# Side-chain substitutions in a minibinder against an XRE family transcriptional regulator

The target is an XRE family transcriptional regulator from Pseudonocardiaceae, possibly a single domain of it.

Target sequence: MGDIEPTHVDLLISKYANGRSIAEIERENGLTAGALGHHLKPSQRGGAPKFEVLMRFVAALDAPLREVSSAFFADAGAAMDGGEPLPPRAVRLTEQYLGLDPTRRRIADRMIQALVDDQTAETR

Starting binder sequence: SYKEKALKILKERAPPLSEQIGAEVKVYEKDGNIIVEVDGRPRLRINKDGTLQGNAHFPDLFEILKVIEEVQ

All structures and effects described here are model predictions, and none has been tested by experiment.

## 1. Gln20 to Gly and Phe62 to His

The first step changes binder Gln20 to Gly in helix 1 and Phe62 to His in helix 2, and the modelled interface improves greatly. The glycine keeps the backbone hydrogen bond to target Arg105, which needs no side chain. The histidine lies against target Arg66 as the phenylalanine did, and its smaller, polar ring may suit that charged neighbour better. Binder His57 gains contact with target Leu86 and binder Gln72 with target Phe51, while binder Arg45 leaves target Met80. Neither substitution can be credited alone, and both are carried forward.

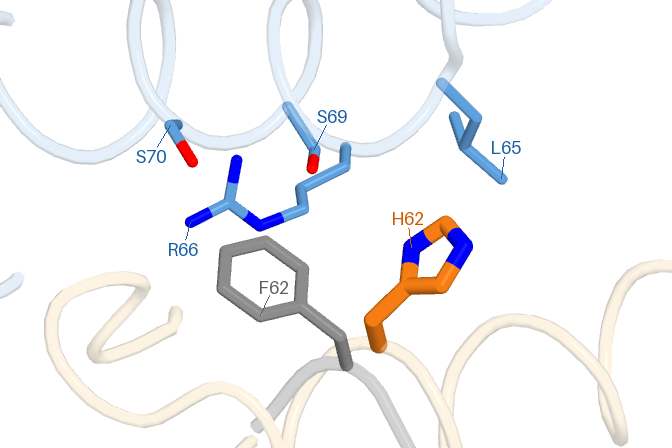
Binder Phe62 to His, with the old side chain in gray, the new one in orange, and target Leu65, Arg66, Ser69 and Ser70 in blue. The close-ups each come from a single predicted structure, whose polar contacts are dashed; only those that persist from model to model count as bonds in the text.

## 2. Pro42 to Leu

Changing binder Pro42 to Leu in strand 3 is expected to reduce affinity. Either residue rests against target Met80, but binder His57 now loses target Leu86. The rigid proline may help set the binder's shape in a way that leucine cannot. Proline stays.

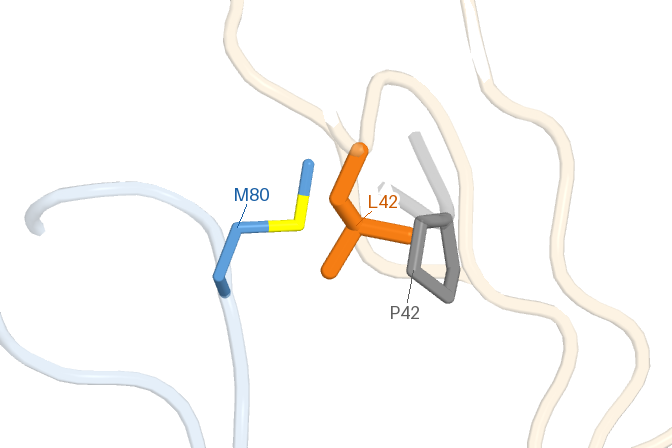
Binder Pro42 to Leu beside target Met80.

## 3. Asp49 to Asn and Glu69 to Ala

With Asp49 to Asn in a binder loop and Glu69 to Ala in helix 2, predicted binding is essentially unchanged. The loop residue only grazes target Lys50 in either form, and alanine preserves the glutamate's contact with target Phe51, so neither negative charge appears essential. Binder Arg45 regains target Met80 as binder Gln72 loses target Phe51. The pair is not adopted.

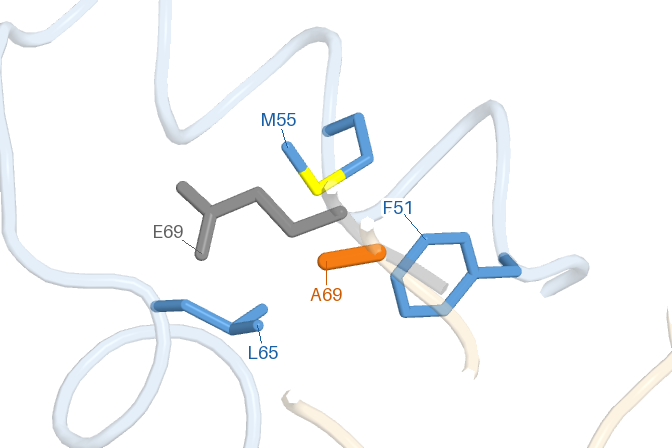
Binder Glu69 to Ala with target Phe51, Met55 and Leu65.

## 4. Ile21 to Gln and Arg43 to Ala

The binder substitutions Ile21 to Gln in helix 1 and Arg43 to Ala in strand 3 are together predicted to be strongly deleterious. Beforehand, the isoleucine only brushes target Tyr97, Leu98 and Arg105, and the arginine target Met80. The variant cannot be placed reliably on the target and is dropped. Such light contacts do not explain the loss, which may instead involve the binder's own fold.

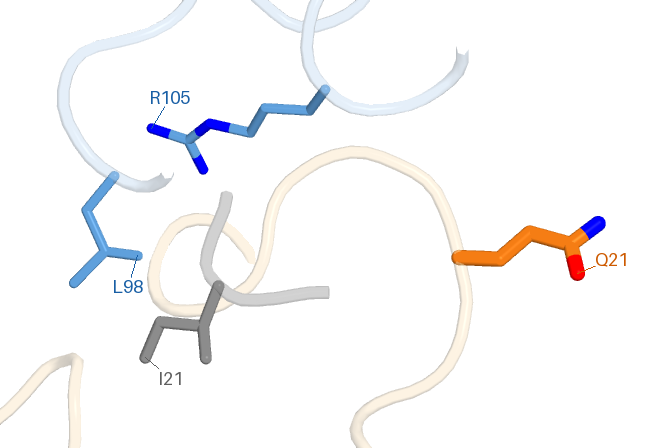
Binder Ile21 to Gln near target Leu98 and Arg105, with the variant superimposed on the earlier design's pose.

## 5. Ile21 to Leu and Pro42 to Arg

When the binder takes Ile21 to Leu and Pro42 to Arg, the modelled interface deteriorates. Leucine keeps the isoleucine's marginal contacts, whereas arginine lies against target Asp81 in place of Met80. As in step 2, binder His57 loses target Leu86, which suggests a role for the proline without isolating it here. Neither change is kept.

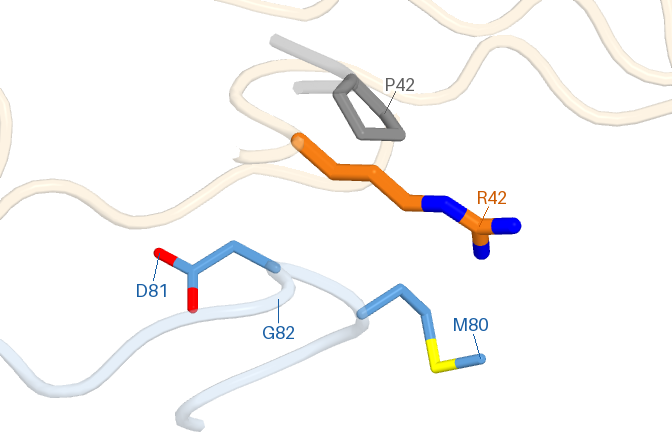
Binder Pro42 to Arg with target Met80, Asp81 and Gly82.

## 6. Gln53 to Asn

Shortening binder Gln53 to Asn in strand 4 is expected to enhance affinity. Both amides lightly touch target Ala48, Phe73 and Met80, and a glancing contact shifts from target Ala78 to Ala76. Binder Arg45 also settles back against target Met80, so the shorter side chain may let its neighbours fit more closely. This becomes the best design so far.

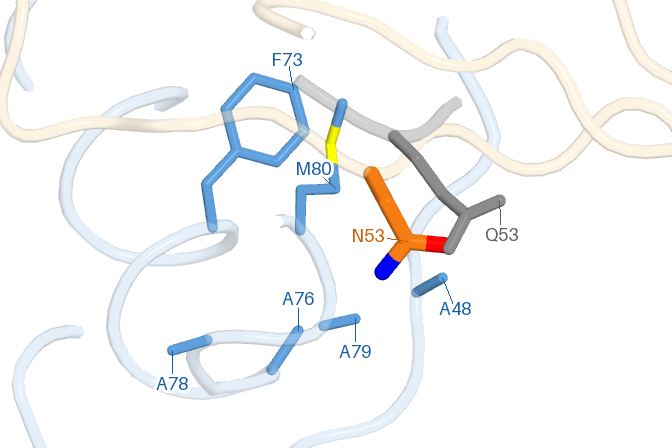
Binder Gln53 to Asn among target Ala48, Phe73, Ala76, Ala78, Ala79 and Met80.

## 7. Glu69 to Tyr

On changing binder Glu69 to Tyr, predicted binding is sharply reduced. The ring keeps the contact with target Phe51 and adds target Met55, so the contacts do not account for the result. Since alanine is tolerated in step 3, bulk is a likelier cause than lost charge. Glutamate remains.

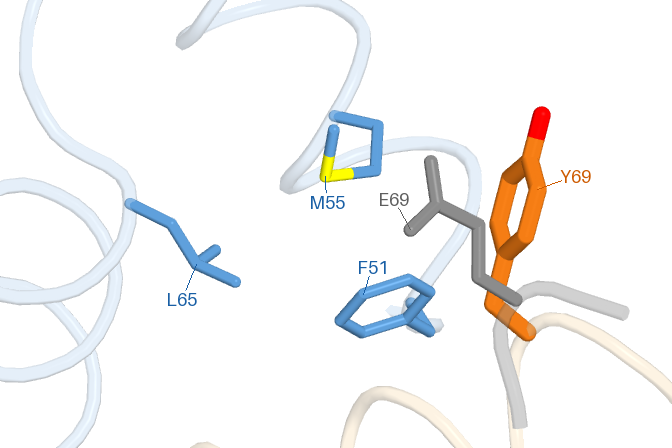
Binder Glu69 to Tyr with target Phe51, Met55 and Leu65.

## 8. Asn47 to Ala and His62 to Leu

This step combines Asn47 to Ala in binder strand 3 with His62 to Leu in helix 2, and the modelled interface deteriorates severely. In the best design so far, the asparagine merely skims target Ala48, while the histidine lies against target Arg66 and hydrogen-bonds to target Ser70. The variant has no dependable bound pose and is discarded. Leucine's side chain cannot form that bond, a plausible cause, although the alanine may contribute.

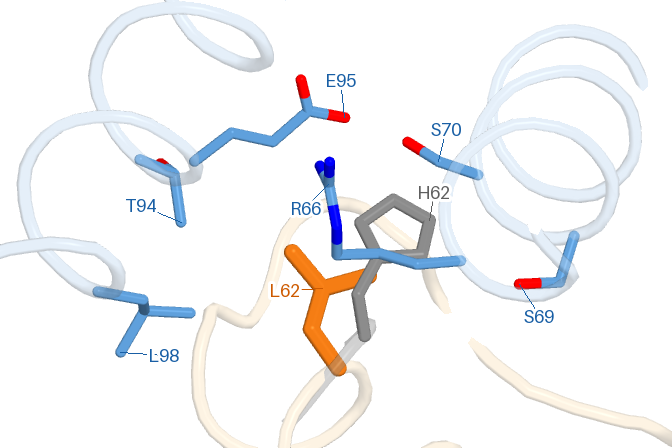
Binder His62 to Leu with target Arg66, Ser69, Ser70, Thr94, Glu95 and Leu98.

## 9. Asp60 to Asn

Asp60 to Asn, in binder helix 2, is predicted to be deleterious. The aspartate grazes target Leu98, and the asparagine has no consistent partner. Contacts form elsewhere with target Phe51, Leu65 and Ser70, but others with target Pro85, Leu86 and Arg105 disappear. Aspartate may therefore act indirectly, by positioning its helix and the preceding loop, and it is retained.

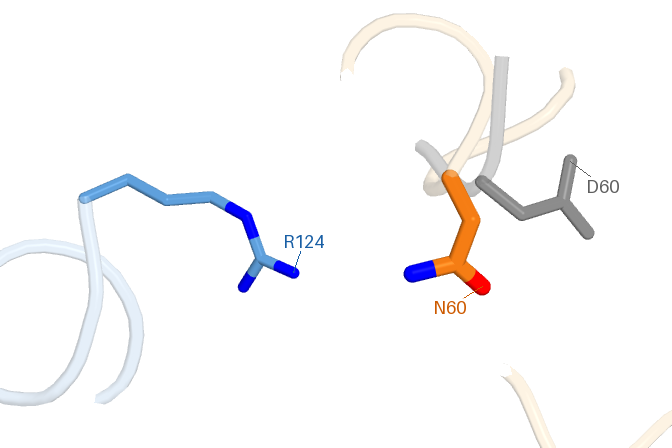
Binder Asp60 to Asn with target Arg124, the old binder superimposed on the new pose.

## 10. Pro59 to Val

Changing binder Pro59 to Val at the start of helix 2 is expected to reduce affinity greatly. Proline sits against target Thr94 and Glu95, whereas valine meets target Val91 and Thr94, and binder Leu65 gains target Phe51. This modest exchange hardly explains the loss. Proline often suits a helix's first turn, and branched valine may shape it less well. The substitution is rejected.

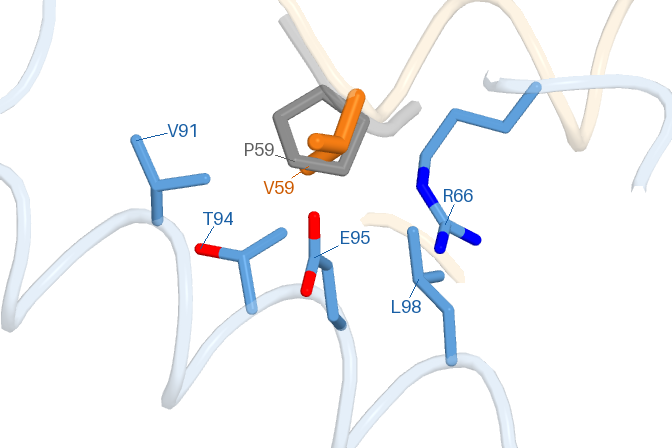
Binder Pro59 to Val with target Arg66, Val91, Thr94, Glu95 and Leu98.

## 11. Arg41 to Leu and Thr51 to Trp

With Arg41 to Leu in binder strand 3 and Thr51 to Trp in strand 4, predicted binding is greatly reduced. The original arginine forms a salt bridge with target Asp81 and lies along Gly82 and Gly83, while the threonine fits against target Ala48, Pro49 and Lys50. No reliable complex emerges for the variant, which is set aside. Leucine cannot pair with a charge and tryptophan may crowd the target loop, but their effects cannot be separated.

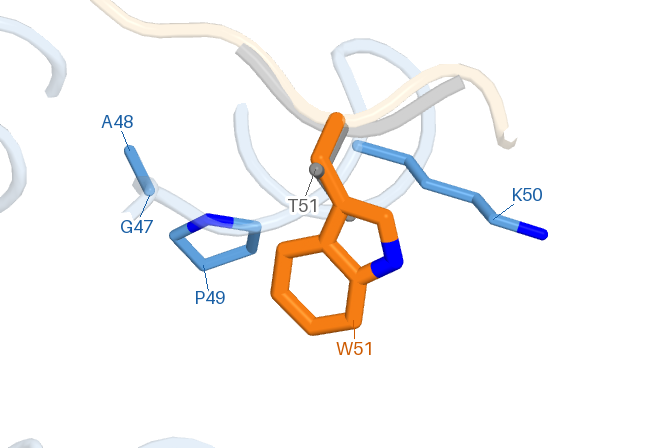
Binder Thr51 to Trp beside target Gly47, Ala48, Pro49 and Lys50.

## 12. Phe58 to Asp

Phe58 to Asp, in the binder loop before helix 2, is predicted to be highly deleterious. The ring covers target Gly82, Gly83 and Leu86, whereas aspartate makes no lasting contact, probably because a small, charged group matches this surface poorly. The binder also loses contacts with target Pro85, Thr94 and Arg105, and new ones with target Phe51 and the Ala78 backbone do not compensate. Phenylalanine stays.

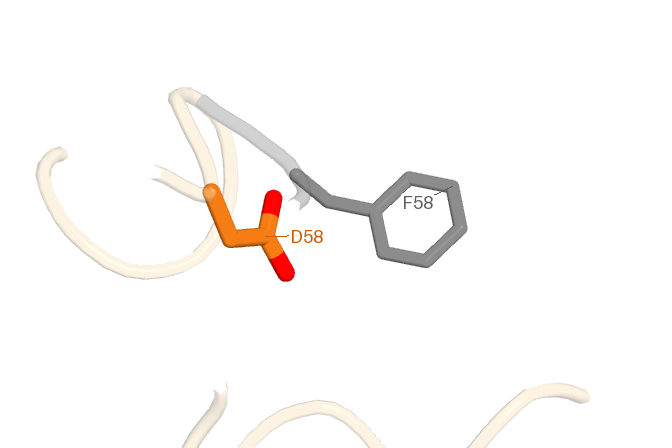
Binder Phe58 to Asp, with the old binder superimposed on the new pose and no target residue near enough to draw.

## 13. Leu52 to Ala and Glu63 to Asp

After Leu52 to Ala in binder strand 4 and Glu63 to Asp in helix 2, the modelled interface deteriorates markedly. Leucine contacts target Phe51 and Phe73 and makes a backbone hydrogen bond with target Pro49. Alanine reaches only the Phe73 ring, and the bond moves to target Ala48, suggesting that the strand slips. The shorter aspartate gives up the glutamate's contact with target Leu98 and its salt bridge to target Arg105. Either shortening could be responsible, and neither is kept.

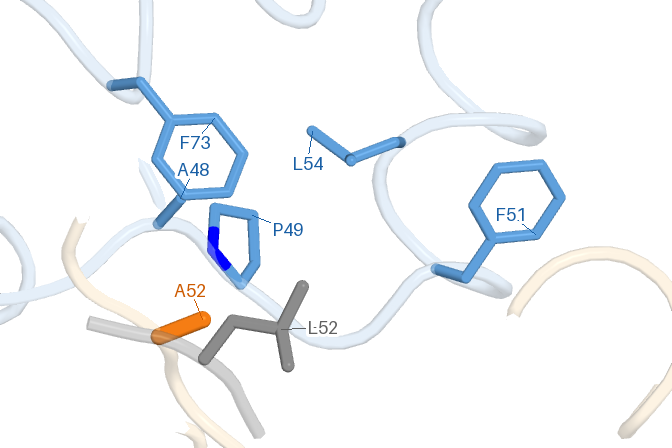
Binder Leu52 to Ala with target Ala48, Pro49, Phe51, Leu54 and Phe73.

## 14. Tyr2 to Trp

Tyr2 to Trp, in binder helix 1, is predicted to be beneficial. Tyrosine scarcely reaches target Phe51, whereas tryptophan rests against it, and binder Leu52 gains contact with target Lys50. The larger ring system probably closes a gap beside this hydrophobic patch. The substitution joins the best design so far.

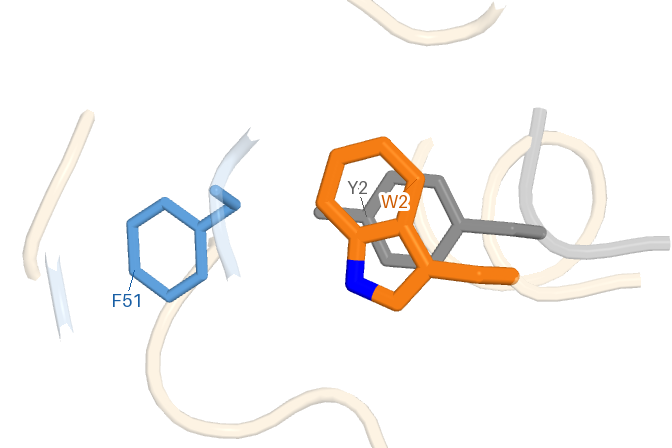
Binder Tyr2 to Trp beside target Phe51.

## 15. Asp60 to Tyr

When the binder takes Asp60 to Tyr, predicted binding is reduced. Like asparagine, tyrosine loses the faint contact with target Leu98 and finds no stable replacement. Binder Ala56 gains target Phe73 and Ala74, but the residues just after it lose interactions with target Leu86 and Glu95. This again suggests a positioning role for aspartate, which remains.

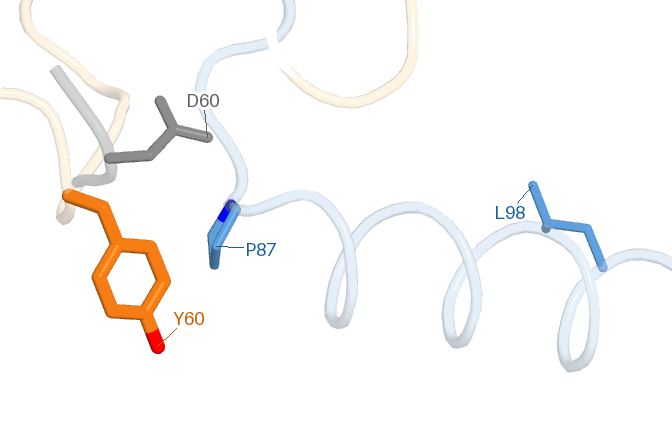
Binder Asp60 to Tyr with target Pro87 and Leu98.

## 16. Leu61 to Tyr

Changing binder Leu61 to Tyr in helix 2 is expected to reduce affinity. Tyrosine keeps the contact with target Phe73 and adds hydrogen bonding to target Ser70. However, binder Ala56 moves from that serine to target Phe73 and Ala74, and binder His57 loses its bond to the target Leu86 backbone. The larger side chain seems to gain its bonds by displacing the adjacent loop, and it is not adopted.

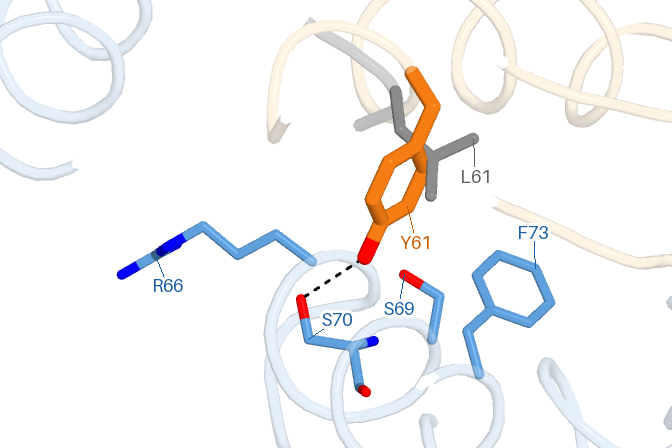
Binder Leu61 to Tyr with target Arg66, Ser69, Ser70 and Phe73.

## The resulting design and what the target favors

The best design overall comes from step 14 and carries Tyr2 to Trp, Gln20 to Gly, Gln53 to Asn and Phe62 to His. Its interface is modelled with confidence, and predicted binding is greatly improved over the start.

Final binder sequence: SWKEKALKILKERAPPLSEGIGAEVKVYEKDGNIIVEVDGRPRLRINKDGTLNGNAHFPDLHEILKVIEEVQ

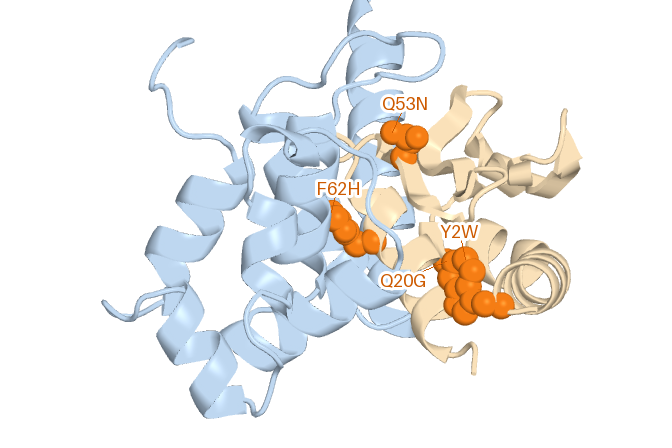
The whole final complex, with the target in pale blue, the binder in pale orange and the side chains that differ from the start as orange spheres.

The predictions favor well-fitted hydrophobic side chains against target Phe51 and Phe73, supplied by binder Trp2, Leu52 and Leu61. They also favor binder His57, aromatic Phe58 and Pro59 against the target surface running from Pro85 to Glu95, along with proline at binder position 42, the shorter amide at 53 and aspartate at 60.

Evidence from paired substitutions is less certain. It supports binder Gly20 and a hydrogen-bonding His62 near target Ser70, a compact binder Thr51, and long charged side chains at binder positions 41 and 63, facing target Asp81 and Arg105 respectively.

The predictions disfavor tyrosine at binder positions 60, 61 and 69, aspartate at 58, and the tested replacements of Pro42 and Pro59. Added contacts alone do not ensure better predicted binding, particularly when they come at the expense of the binder loop's hold on target Leu86.